# Thirteen Strands of Chemistry? Reading an Acidic, Strand-Rich Site One Change at a Time*(Please discard the title line above, which was a slip. The document starts here.)*

# Designing a Minibinder for an Acidic Site on a DUF4382 Protein

The target is a DUF4382 domain-containing protein from Thiomicrorhabdus, and the binder is a minibinder of 88 residues. The site poses a mixed chemical problem. Its strands and loops expose many acids, among them Asp45, Glu46, Asp299, Asp321 and Asp322, which invite positive charge. Between them lie greasier or aromatic spots such as Ile141, Ile188 and Tyr241, and stretches of backbone that can hydrogen-bond. A binder has to serve all three at once.

All structures and outcomes described here are computed predictions; none has been measured.

Target sequence: MKSVLTAGLLTLPILLTGCGGGSGSVDSTSTTGTLNLSLTDAPIDEASQVIVEFSGVSIKKQTEDTQPENTTSEATEEDTADSSEWVNITFDAPVSINLLDLQGSQNYKLLSGQELETGTYSEIRLHIHTDDQDGDLENYITLTEGGAQHEITIPSGLQTGLKVKGDITIPENGEAAFTIDFDVRKSIVVQGNGEYKLKPVLKLIQDELTGTISGSVATELLSTDTVGSQWSCSDDDVNSYNAAYLFSGITDPLVDISETGSEPLSTALVTANTEGVYQFEFGYVPAGEYQVAFTCNADAESYTETDDGQGNITMQANSGDDLQFIGTQTVTVTAGQTTPVTINAPAIEAPPAS

Starting binder sequence: MIRNLKEFAKSYEPEKLYRIGRPVYRVKSDDGTLRVIPLENNRVFVRFLSPDGRIYKATLEFDPEELAEMDVEELVERSAEGLEEALR

The starting binder meets this surface mainly with its strands. Each round below tries one or more changes on the incumbent, the best design so far.

Round 1. The changes are K57F/E40D, and together they are strongly disfavored by the calculation, so the incumbent stays. In the incumbent, the binder's Lys57, on strand 5, packs on the target's Ser232 and Cys296, and its side chain hydrogen-bonds to Asn242 and to the backbone of Ser240 and Cys296. Glu40, on strand 3, packs on Thr144. With both changes the model no longer places the binder confidently, so there are no new contacts to read. Phe cannot replace lysine's hydrogen bonds, which may matter here, but the pair was tried together and the blame cannot be divided.

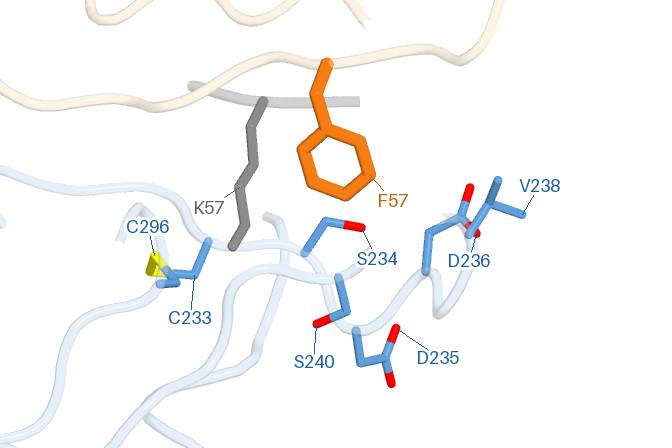
K57F in close-up, with the old side chain gray, the new one orange and target residues, including Ser240 and Cys296, blue. Each close-up shows one of several predicted models, with close polar atoms joined by dashes; only those that persist from model to model count as bonds in the text.

Round 2. The change is E69R, on helix 2, and it is a better predicted binder than the incumbent, so Arg69 is carried forward. Neither Glu69 nor Arg69 makes a steady contact with the target, so the contacts do not explain the gain. One tentative reading is charge: the target's site is rich in acids, and the change swaps a negative side chain for a positive one.

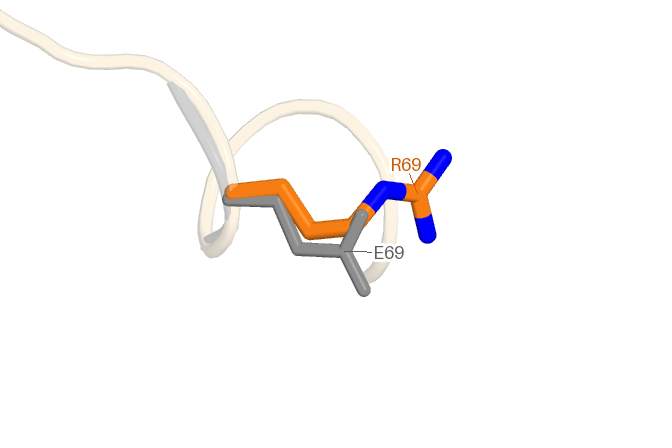
E69R in close-up, with the old binder laid onto the new pose and no target residue close enough to be drawn.

Round 3. The change is I55Y, on strand 5, and it underperforms the incumbent in silico; Ile55 stays. Ile55 packs on the target's Cys296, Asn297 and Gln324. Tyr55 keeps the first two, trades Gln324 for Trp231, and adds a hydrogen bond to Ser240. Elsewhere, the binder's Arg19 loses its packing on Tyr241, while Arg35 gives up its contacts with Asp299 and packs on Asp322 instead. Perhaps the bulkier Tyr gains its own contacts at the expense of its neighbors'.

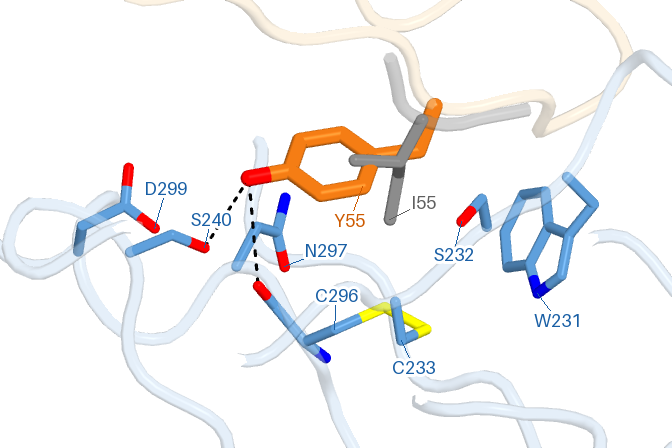
I55Y in close-up, with target residues including Trp231, Ser240, Cys296 and Asn297.

Round 4. The change is F45V, on strand 4, and the calculation disfavors it, leaving the incumbent in place. Phe45 packs on the target's Tyr241 and Asp299; Val45 holds no steady contact. Lys57 also loses its hydrogen bonds to the backbone of Ser240 and Cys296, and Arg35 its packing on Asp299. New contacts appear, including salt bridges from Arg26 and Lys28 to Asp322, yet they do not rescue the prediction. The likely reason is size: Val is smaller than Phe and lacks its aromatic ring.

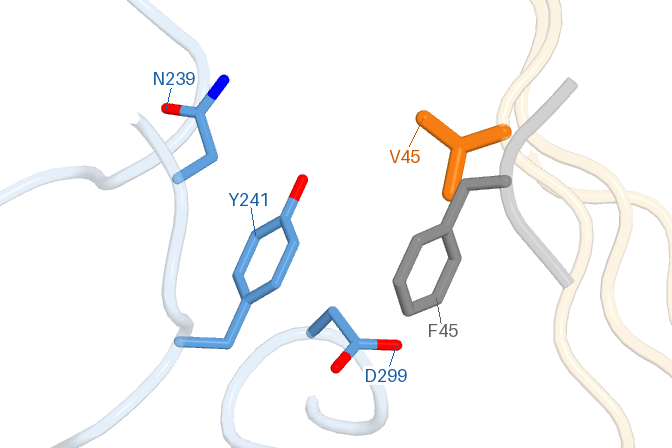
F45V in close-up, with the target's Asn239, Tyr241 and Asp299.

Round 5. The change is K57E, and it is a far poorer predicted binder than the incumbent, which is kept. Here position 57 changes alone. Lys57 reaches the target's Asn242 and the backbone of Ser240 and Cys296, and packs on Cys233. With Glu57, the model again finds no binding arrangement it trusts. Glu reverses the charge beside a target surface that includes Asp237, a plausible cause of the trouble. Like Phe in the first round, it also removes lysine's positive charge.

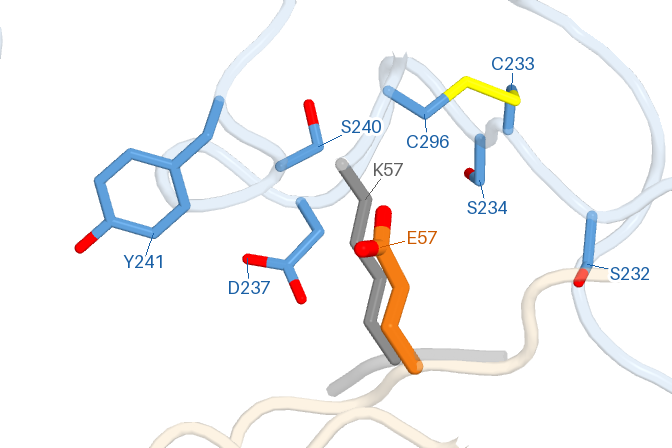
K57E in close-up, with target residues including Cys233, Asp237, Ser240 and Cys296.

Round 6. The change is I37V, on strand 3, and it is a poorer predicted binder, so Ile37 remains. The incumbent's Ile37 only grazes the target's Tyr241 and Asp299, but Val37 has no steady contact at all. Arg19 loses its packing on Tyr241 and its hydrogen bonds to the backbone of Ala298 and Glu301. In return, the backbone of Gly21 hydrogen-bonds to Tyr196, Phe45 packs on Asn239, and Lys57 hydrogen-bonds to Ser240. Val is slightly smaller than Ile, which may be enough to lose touch with the surface.

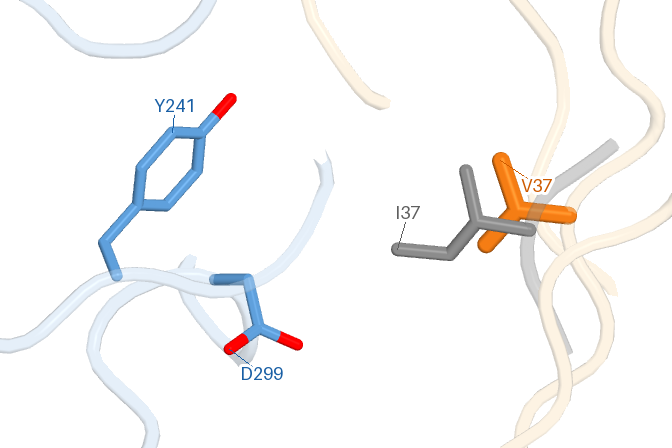
I37V in close-up, with the target's Tyr241 and Asp299.

Round 7. The change is L49R, on strand 4, and it is strongly disfavored by the calculation; the incumbent holds. Leu49 packs on the target's Asp322 and Gln324. Arg49 still packs on Gln324 and hydrogen-bonds to the backbone of Asp321, but it forms no salt bridge, even with acids close by. Arg26 and Lys28 gain salt bridges to Asp322, while Ile55 loses its packing on Cys296 and Asn297. A long, charged side chain may simply suit this spot less well than a compact, nonpolar one.

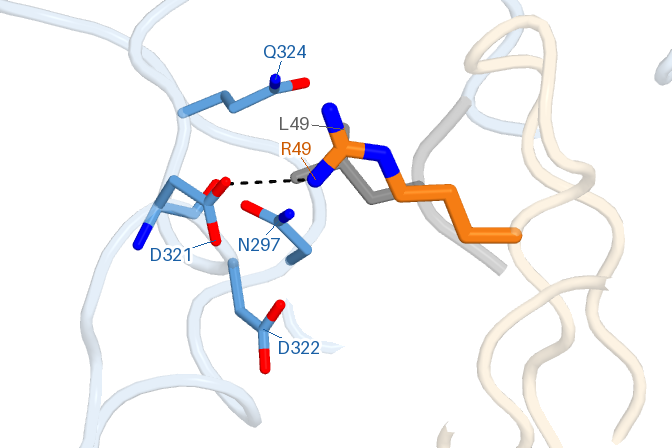
L49R in close-up, with the target's Asn297, Asp321, Asp322 and Gln324.

Round 8. The change is R19F, on strand 1, and it falls far behind the incumbent in silico, so Arg19 stays. Arg19 forms salt bridges with the target's Asp45 and Glu46, packs on Glu46, Tyr241 and Ser302, and hydrogen-bonds to the backbone of Ala298 and Glu301. With Phe19, the predicted complex has no dependable pose. Phe carries no charge to pair with those acids, which probably accounts for much of the loss.

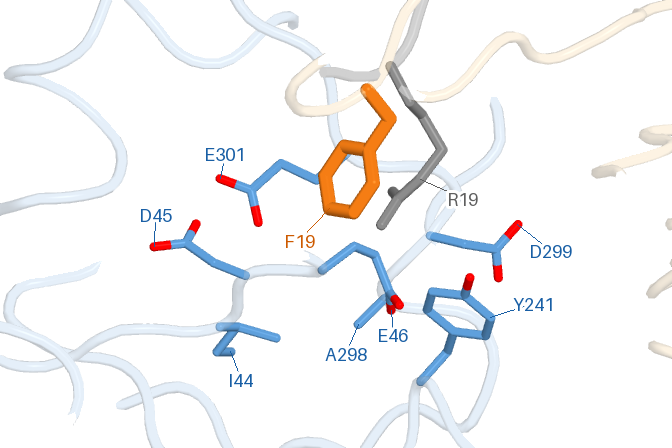
R19F in close-up, with target residues including Asp45, Glu46, Tyr241 and Glu301.

Round 9. The changes are L17V/L49R, and the pair is a far poorer predicted binder than the incumbent, which stays. Leu17, on strand 1, lightly touches the target's Ser302, Tyr303, Thr304 and Asn318, while Leu49 packs on Asp322 and Gln324. With both replaced, the model cannot settle on a pose. L49R was already strongly disfavored alone, so it may be enough to explain this result; what L17V adds remains unknown.

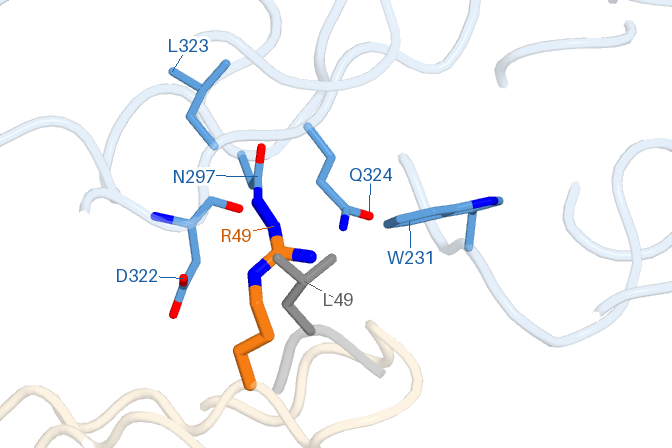
L49R in close-up, with target residues including Trp231, Asn297, Asp322 and Gln324.

Round 10. The change is T59I, on strand 5, and it outperforms the incumbent in silico, so Ile59 is carried forward. Thr59 packs on the target's Asp237; Ile59 packs on both Asp237 and Asn239. Nearby, Lys57 also packs on Cys296. The larger, more nonpolar side chain plausibly helps by covering more of the surface.

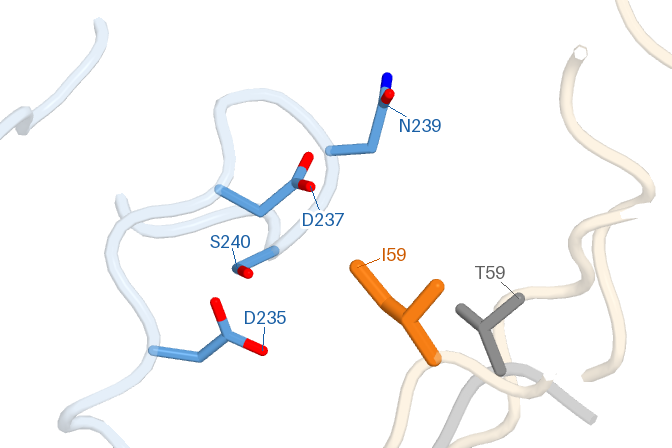
T59I in close-up, with the target's Asp235, Asp237, Asn239 and Ser240.

Round 11. The changes are I20F/R47S, and the calculation favors them over the incumbent, so both are carried forward. Ile20, in a loop, barely meets the target's Glu46, Ile141 and Tyr303, whereas Phe20 packs on Ile44, Glu46, Ala47, Ile141 and Ile188. On strand 4, Arg47 has salt bridges to Asp299 and Asp322; Ser47 keeps only a hydrogen bond to Asp299. Lys28 now forms a salt bridge with Asp322, and Arg19 packs on Asp299, though Arg22, Arg35 and Lys57 each lose a contact. Phe's larger nonpolar surface may drive the gain, but the two changes were never separated.

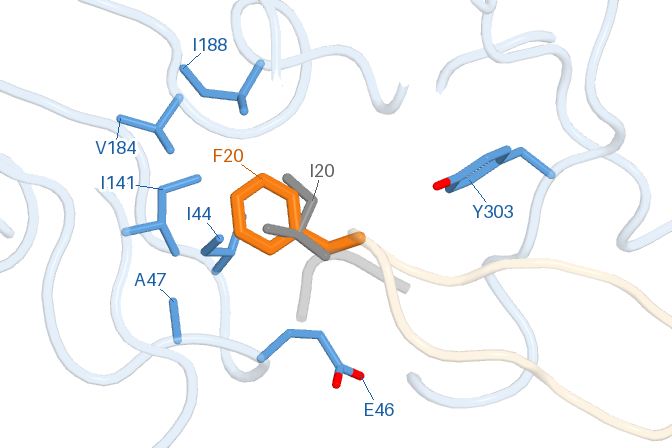
I20F in close-up, with target residues including Ile44, Glu46, Ile141 and Ile188.

Round 12. The changes are R26Y/F45L, and together they are strongly disfavored by the calculation, so the incumbent is kept. Arg26, on strand 2, has a salt bridge with the target's Asp322 and a hydrogen bond to the backbone of Asn318; Tyr26 has no steady contact. Leu45 keeps Phe45's packing on Tyr241 but loses Asp299. Arg35 drops its packing on Asp299 and its hydrogen bond to Ser302, and Glu40 moves from Thr144 to the like-charged Glu145. The loss of positive charge at position 26 may contribute, but the round does not show how much each change costs.

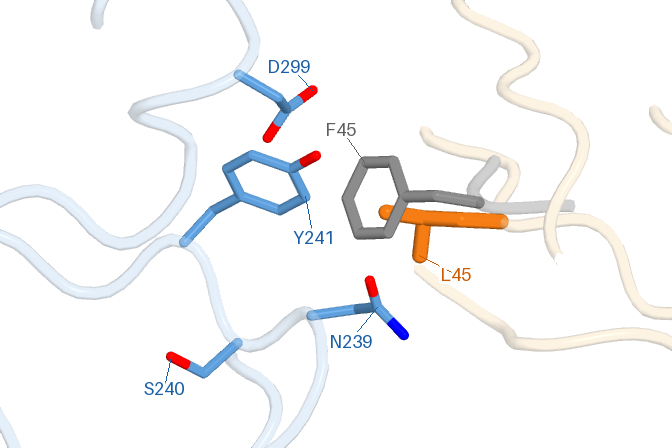
F45L in close-up, with the target's Asn239, Ser240, Tyr241 and Asp299.

Round 13. The change is V76I, on helix 3, and the calculation rates it level with the incumbent, which therefore stays. Neither Val76 nor Ile76 has a steady contact with the target, which fits the lack of any clear effect.

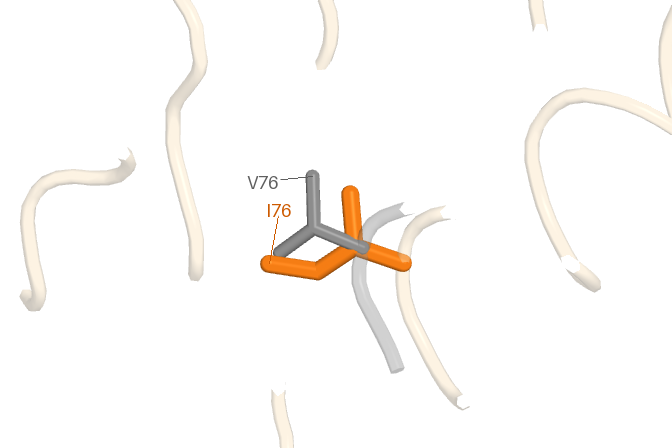
V76I in close-up, with no target residue close enough to be drawn.

The overall best is thus the incumbent from round 11, carrying E69R, T59I and I20F/R47S. It is a far better predicted binder than the starting design, and its pose is predicted with confidence.

Final binder sequence: MIRNLKEFAKSYEPEKLYRFGRPVYRVKSDDGTLRVIPLENNRVFVSFLSPDGRIYKAILEFDPEELARMDVEELVERSAEGLEEALR

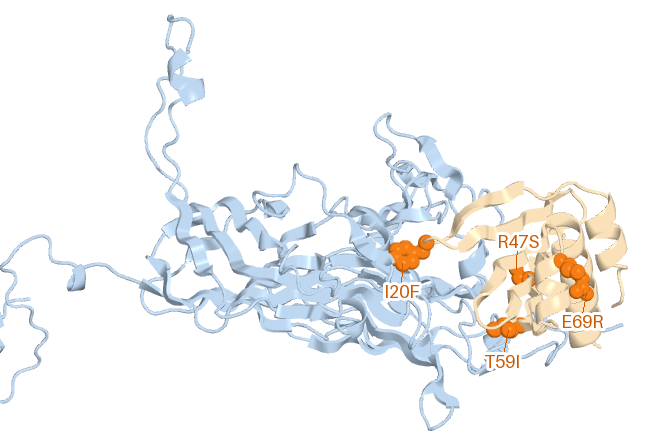
The whole final complex, with the target pale blue, the binder pale orange and the side chains that differ from the start shown as orange spheres.

What does this target want from a binder? The predictions favor positive, hydrogen-bonding side chains at two positions above all: Arg19, facing Asp45 and Glu46, and Lys57, reaching Asn242 and nearby backbone. Phe failed to replace Arg19, and Glu failed to replace Lys57. Arg26 looks useful against Asp322, though its only test came alongside another change.

Between these charges, the predictions favor nonpolar side chains of fitting size: Phe45 and Ile37 near Tyr241, Leu49 beside Asp322 and Gln324, Ile55 by Cys296 and Asn297, and Ile59 by Asp237 and Asn239. Phe20 appears to suit the patch around Ile141 and Ile188, with the caveat that it arrived together with Ser47.

The things to avoid are trimming Phe45 or Ile37 to Val, enlarging Ile55 to Tyr, and placing negative charge at position 57. Nor does an acidic neighborhood make every position right for Arg, as position 49 shows. Finally, Arg69 is a reminder that a predicted gain can come without any visible contact, and that its cause should then be left open.